# A nanobody against an ABM domain-containing protein

The surface this nanobody covers on its target, an ABM domain-containing protein, consists mostly of β-strands, with a helix to one side. CDR3 pairs with the target's N-terminal strand through backbone hydrogen bonds, CDR1 and CDR2 meet the nearby strands, and CDR2 and framework residues reach the helix.

Target: MQQDAVIEWAPFRTKPGVTAEAVIAAADEVQKDFLAHQPGFVSRELLRGGDGEWTDLVVWESRAAVDAAMQKVADDPVCGRYFSLMDMGEHRTAAYSCLGG

Starting nanobody: QVQLQESGGGLVQPGGSLRLSCAASGRTSNILSASWFRQAPGKEREFVATAYYLSGSTFYADSVQGRFTVSRDNAKNTVYLQMNSLKPEDTAVYYCAIAQLLTIGKARLYWGQGTQVTVSS

Modelled complex:
Amino acid sequence: MQQDAVIEWAPFRTKPGVTAEAVIAAADEVQKDFLAHQPGFVSRELLRGGDGEWTDLVVWESRAAVDAAMQKVADDPVCGRYFSLMDMGEHRTAAYSCLGG
Amino acid sequence: QVQLQESGGGLVQPGGSLRLSCAASGRTSNILSASWFRQAPGKEREFVATAYYLSGSTFYADSVQGRFTVSRDNAKNTVYLQMNSLKPEDTAVYYCAIAQLLTIGKARLYWGQGTQVTVSS
Repeated sequence: MQQDAVIEWAPFRTKPGVTAEAVIAAADEVQKDFLAHQPGFVSRELLRGGDGEWTDLVVWESRAAVDAAMQKVADDPVCGRYFSLMDMGEHRTAAYSCLGG
Repeated sequence: QVQLQESGGGLVQPGGSLRLSCAASGRTSNILSASWFRQAPGKEREFVATAYYLSGSTFYADSVQGRFTVSRDNAKNTVYLQMNSLKPEDTAVYYCAIAQLLTIGKARLYWGQGTQVTVSS
């Protein structure tokens, strides 16, 4: 069986002083404790770029699955800890691209 | 088009081992990941493990970490799930899912038919 699926590309930069180990650990927690439980989640790969640059590449079964997950992100403390490592500015809310990472 | 053939399920005693296979054929270029999911009767589908094709890394659910190993044979376009130290709670239908990159933002997702794993004394 086959279906069209959605890829989310969520690039981000880390705050000063954040180690790669901290990013990897927080990303693993998000996958285990949040993403893996979301309807329609398929896979997430954390990609490391240049200094302090990362990308979450997330595959979902549908756009509806992404939208449903995004509505839960604001209340999830594991996602909150992950986002706190990112240099996104004070007005960034639960942006679709960050969760899709 | 990609076709998937799953195999390797069966009945096994607690503590036993099984090896599942997911053979991909057809247009198998640009595969991003191969994932294993499982679903027990009356429960939601559960993520088990993923192998990433470009990086070569893997990821496992906590419930199977240290007991299950996902691996690939690139020459055969086949992904394996080695399941050791099996427990009754591992009983489920296991599904292979292959994500193939189509373009930025879009993938094609392929699911196998599922293979039954039963762990019972």

All structures and outcomes here are computed predictions, plausible but unconfirmed by measurement. Numbering is sequential along each chain, with no antibody scheme. Every swap is made in the working design, the best binder so far, which is initially the starting nanobody.

## CDR3 and CDR2 along the strands

The binder bearing L109F and Y110R is predicted to fall far short of the working design. In CDR3, L109 pairs its backbone with target Q3 and rests against target V42 and E61, while Y110 lies against target Q2. The variant has no reliable placement, and neither swap can be blamed alone.

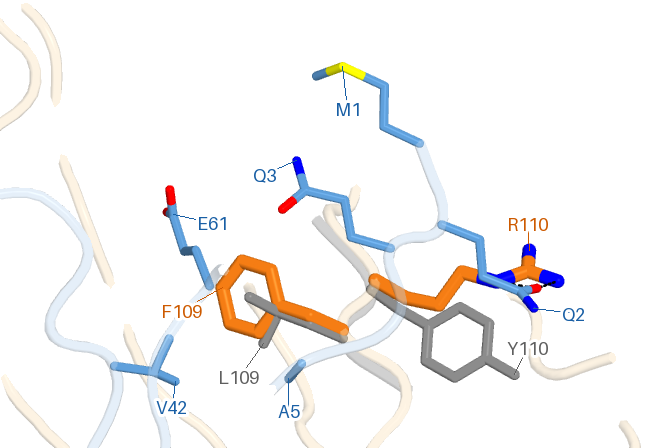
L109F and Y110R near target Q2, Q3, V42 and E61, with old side chains gray, new ones orange and target residues blue. These views use one predicted model apiece and draw its polar contacts as dashes; the text follows the consensus of the predictions, so the two can differ.

The Y52N and L101G variant looks like a far better binder in the model, and becomes the working design. In CDR2, N52 keeps tyrosine's hydrogen bond to the target R44 backbone and its contact with target E45, but stops packing against R44. CDR3 position 101 only grazes target I7, before and after.

Elsewhere, binder S35 gains a hydrogen bond to the target V42 backbone, binder L54 gains a backbone hydrogen bond to target E45, and binder F47 meets target F41. Smaller side chains may let the binder settle closer, though the two swaps' effects cannot be separated.

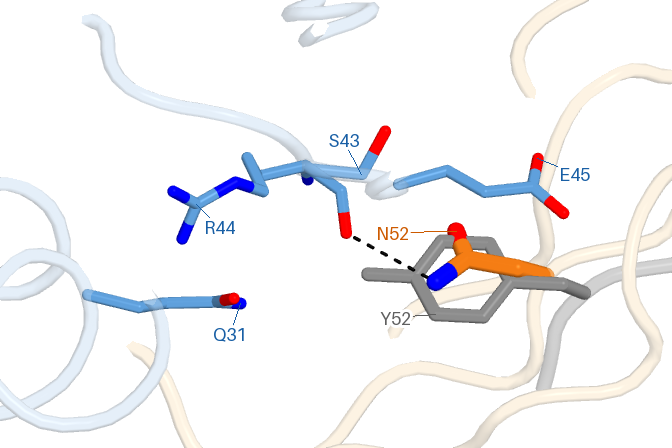
Y52N beside target S43, R44 and E45.

With T50L and G105M in place, the binder is expected to do far worse than the working design. T50 in CDR2 lightly brushes target V42 and S43, while G105 in CDR3 pairs backbone to backbone with target I7. Added bulk at either site could disturb the fit, but the variant's contacts are too uncertain to tell.

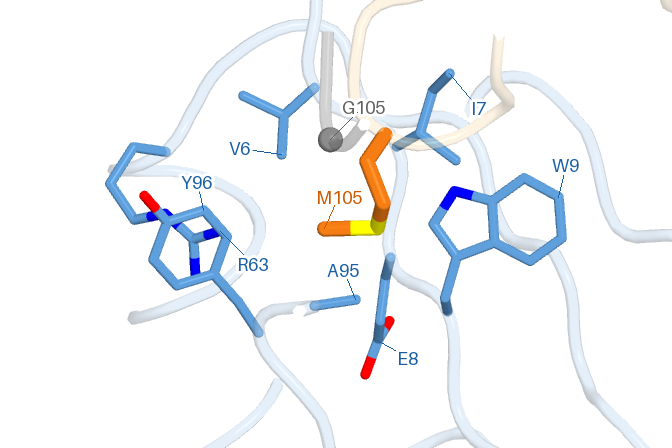
G105M overlaid on the working design's pose, near target V6, I7, E8 and W9.

The binder bearing L54S and T103A is predicted to trail the working design badly. L54 in CDR2 lies against target E45 and L47, whereas T103 in CDR3 hardly reaches target I7. The model cannot place this design with confidence. Lost hydrophobic contact with target L47 is a plausible cause, though T103A may contribute.

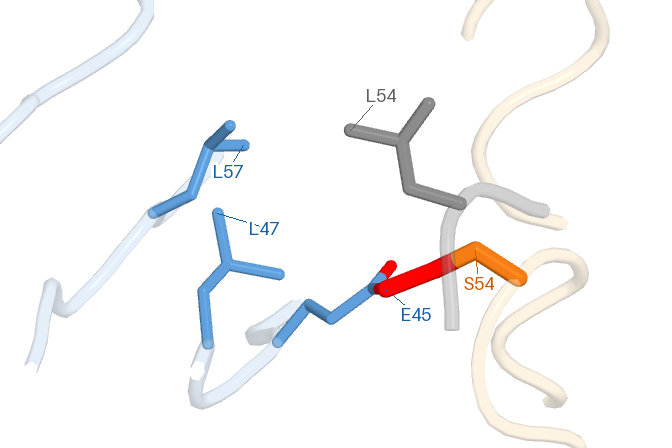
L54S beside target E45, L47 and L57.

The S55V and L109Q variant models as a far worse binder than the working design, with no dependable pose. S55 in CDR2 hydrogen-bonds to target E45, and valine lacks its hydroxyl. Glutamine puts a polar amide where binder L109 meets target V42. Either change could account for the decline.

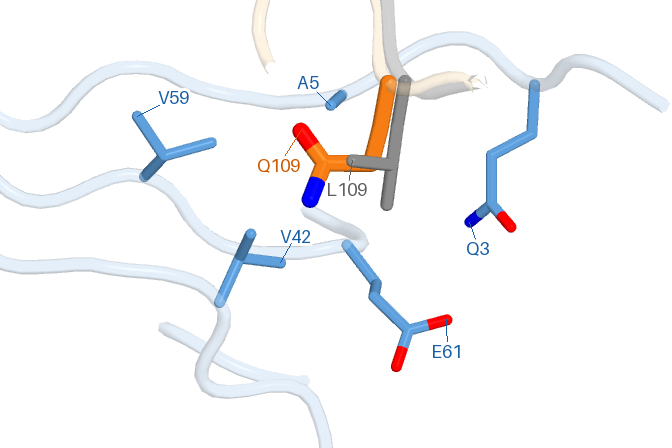
L109Q overlaid on the working design's pose, near target Q3, V42 and E61.

With A107K alone in place, predicted binding falls far below that of the working design. A107 in CDR3 pairs with the backbone of target A5 and nestles against target I7. No clear binding mode emerges for the variant, suggesting that a long, charged side chain fits poorly at this hydrophobic spot.

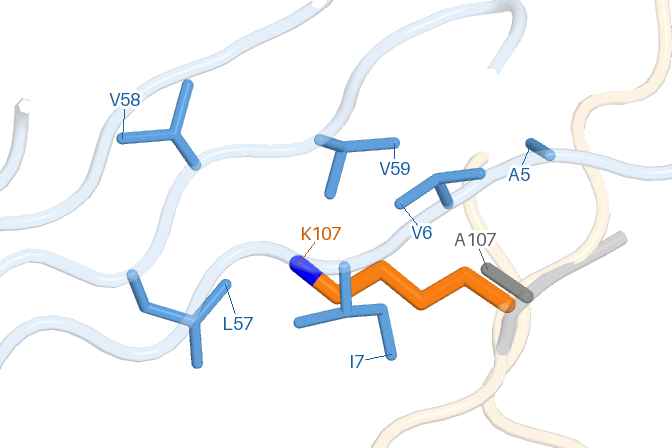
A107K overlaid on the working design's pose, near target A5, I7, L57 and V59.

## CDR1 and the helix-facing side of CDR2

The binder bearing S33T and G56Y is computed to underperform the working design by a wide margin. In CDR1, T33 keeps serine's hydrogen bond to target S43 and adds packing there. In CDR2, G56 skims target E45, while Y56 finds no lasting partner. Three contacts disappear: binder S35 with target V42, binder F47 with target F41, and binder L109 with target E61. Extra bulk from either swap may unseat these other residues.

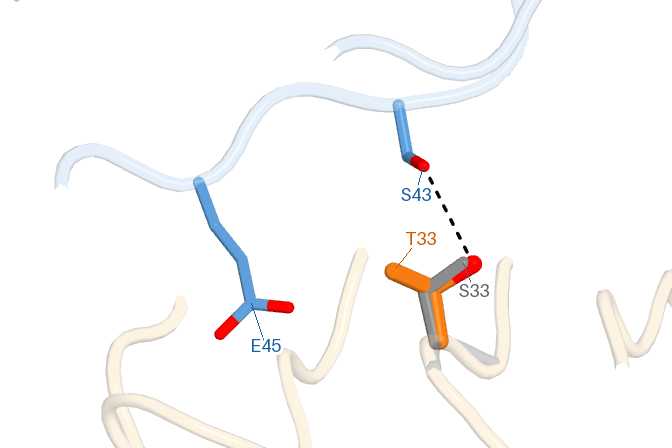
S33T beside target S43 and E45.

The L32I variant looks neither better nor worse than the working design in the model, and is not kept. Both side chains at this CDR1 position rest against target I7, as suits their similar size and hydrophobicity. Binder L109 loses its contact with target E61, so that loss alone seems to cost little.

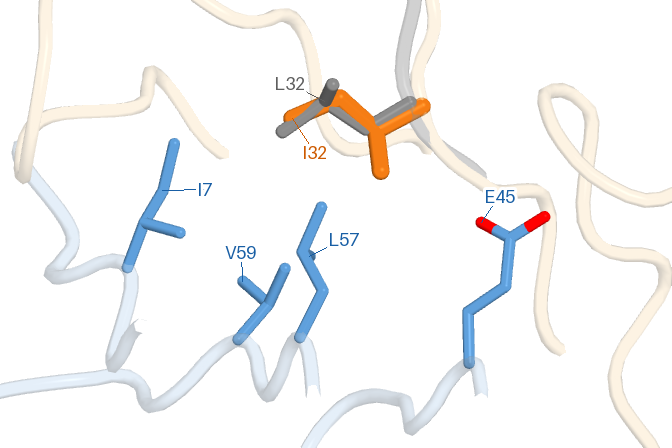
L32I near target I7, L57 and V59.

With F59D in place, the binder is predicted to outbind the working design, and the swap is carried forward. F59 in CDR2 lies against Q31 and K32 on the target helix. D59 keeps only the Q31 contact and sits near the like charge of target D28, normally a penalty. However, binder Q65 gains a hydrogen bond to target K32, and binder T50 settles against target S43. Removing the ring may allow gains that outweigh the repulsion.

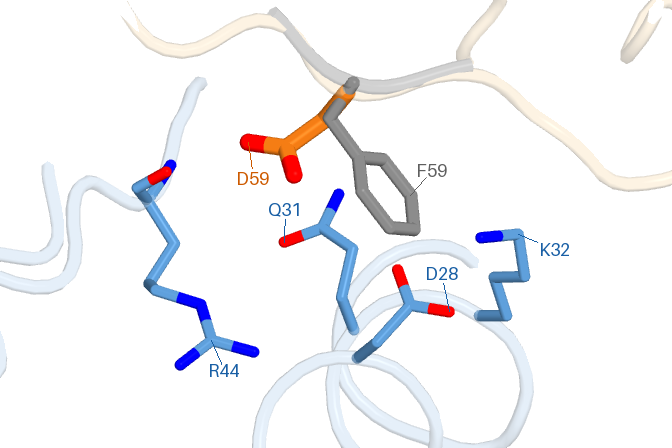
F59D beside target D28, Q31 and K32.

## CDR3 and the N-terminal strand

The binder bearing R108N and L109Y is expected to fare far worse than the working design, and its placement is unresolved. R108 contacts target Q2 and forms a salt bridge with target D4, which neutral asparagine cannot reproduce. Tyrosine puts a large ring where leucine fits among target Q3, V42 and E61. Lost charge, crowding or both may be responsible.

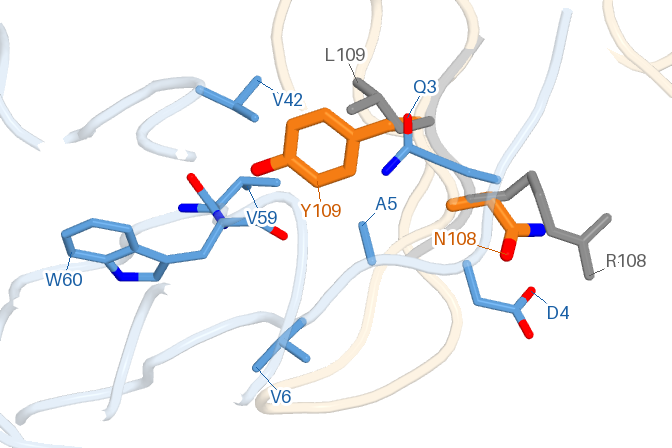
R108N and L109Y overlaid on the working design's pose, near target Q3, D4 and V42.

The S55A and G105S variant looks like a much poorer binder than the working design, with no trustworthy pose in the model. Alanine removes the hydroxyl that binder S55 offers target E45, and serine adds a side chain where binder G105 pairs with target I7. Both changes are small, and their effects cannot be told apart.

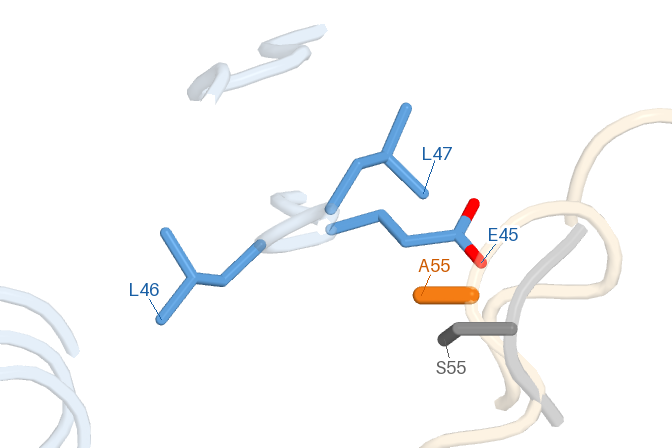
S55A overlaid on the working design's pose, near target E45, L46 and L47.

With only G105L in place, the binder is predicted to lag far behind the working design. Glycine's backbone bond to target I7 gives way to an uncertain interface. This design isolates position 105, where the strand pairing may depend on glycine's small size or backbone freedom.

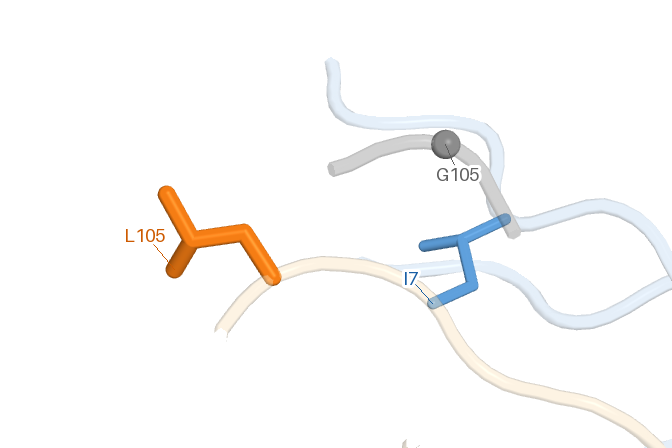
G105L overlaid on the working design's pose, beside target I7.

The binder bearing G105I likewise falls far below the working design in predicted binding, and cannot be reliably positioned. Isoleucine branches next to the backbone and could hinder the pairing with target I7. A need for glycine would fit the methionine, serine and leucine designs too.

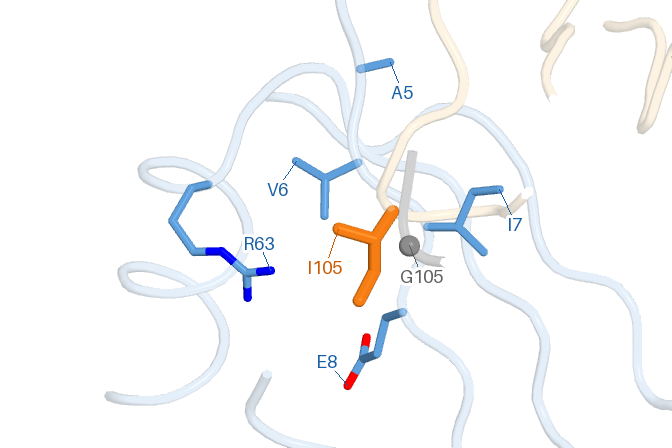
G105I overlaid on the working design's pose, near target V6, I7 and E8.

## The central strand and the interface rim

The S33G variant models as a worse binder than the working design. Serine's hydrogen bond to target S43 disappears, and glycine makes no stable contact in its place. Binder L109 also leaves target E61, but the missing hydrogen bond seems the likelier cause.

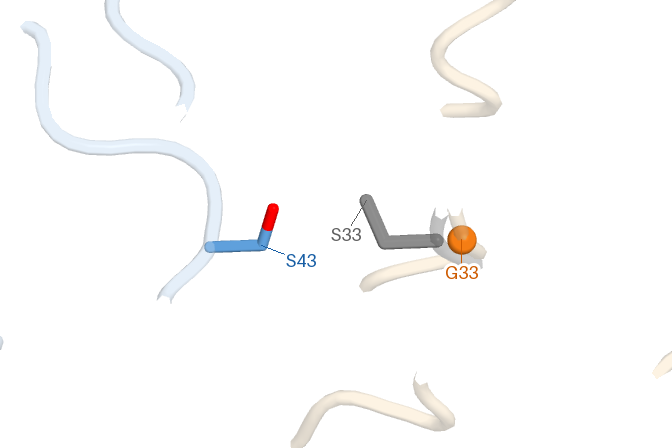
S33G beside target S43.

With S57K in place, the binder is expected to underperform the working design. S57 in CDR2 has only marginal contact with target E45, while K57 forms a salt bridge with target D28. The contacts do not explain the decline, and show that a new salt bridge need not bring a gain.

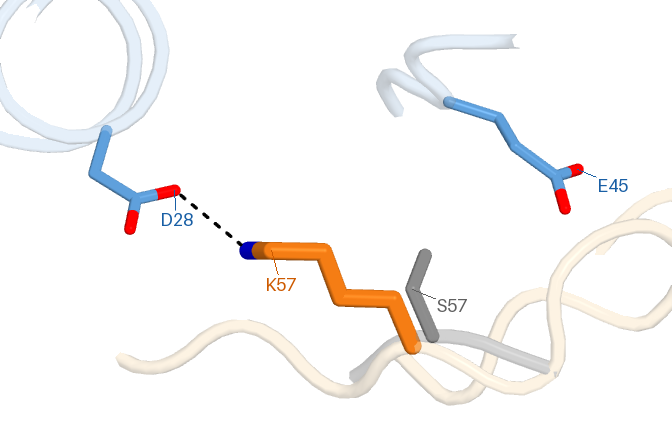
S57K near target D28 and E45.

The binder bearing S35R is predicted to do far worse than the working design. Arginine keeps this CDR1 position's hydrogen bond to the target V42 backbone and adds packing there, but the binder shifts. Its framework residues F37, R45 and F47 lose their contacts with target V42, E61 and A36, respectively. The long side chain probably pushes the framework away.

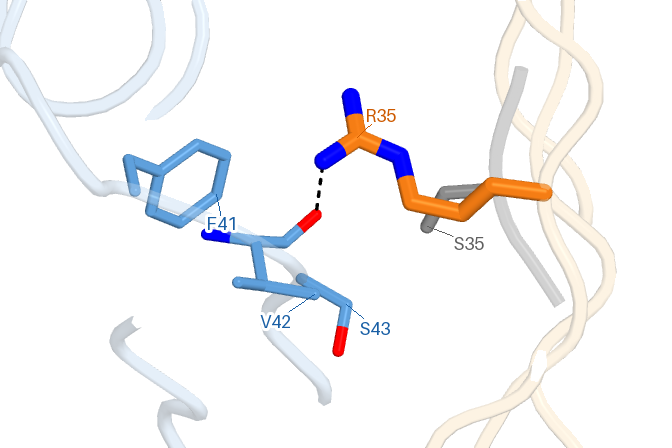
S35R beside target F41, V42 and S43.

The T103Q variant looks about level with the working design in the model, and is not kept. Both residues at this CDR3 position only brush target I7, which may explain why the swap matters so little.

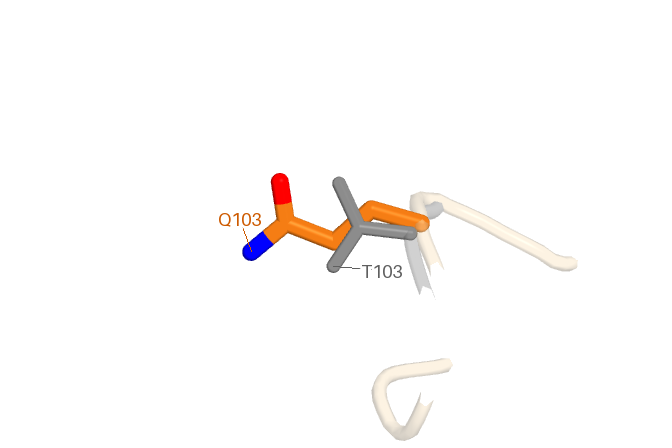
T103Q, with no target residue close enough to be drawn.

## The interface as a whole

The best design overall carries Y52N, F59D and L101G. It has a confidently modelled interface and is predicted to bind far better than the starting nanobody.

Final nanobody: QVQLQESGGGLVQPGGSLRLSCAASGRTSNILSASWFRQAPGKEREFVATANYLSGSTDYADSVQGRFTVSRDNAKNTVYLQMNSLKPEDTAVYYCAIAQGLTIGKARLYWGQGTQVTVSS

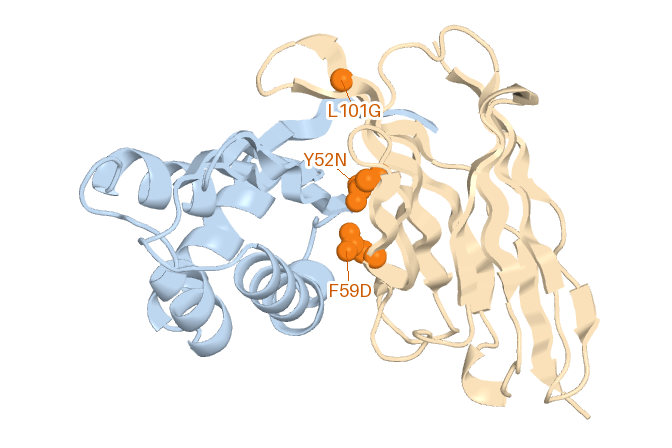
The final complex, with the target pale blue, the binder pale orange and the side chains changed from the start as orange spheres.

The predictions favor a CDR3 that lies along the target's N-terminal strand, with binder G105, A107, L109 and the adjoining W111 bonding to the backbones of target I7, A5, Q3 and M1. Single swaps support glycine at 105 and alanine over lysine at 107. Leucine at 109 and a positive charge at 108, facing target D4, also seem worth keeping, though that evidence comes from paired swaps.

Along target V42 to E45, the predictions favor compact hydrogen-bonding residues: serine at binder 33, 35 and 55, and asparagine at 52. Hydrophobic residues flank them, with leucine or isoleucine at binder 32 against target I7, and leucine at binder 54 against target L47. The preferences at 52, 54 and 55, like glycine at 101, also rest on paired swaps. By the helix, aspartate does better than phenylalanine at binder 59.

The changes to avoid are added bulk at binder 35, 105 and 107, removal of the serine hydroxyls facing the strand, and any new contact that displaces the binder's framework residues F37, R45 and F47.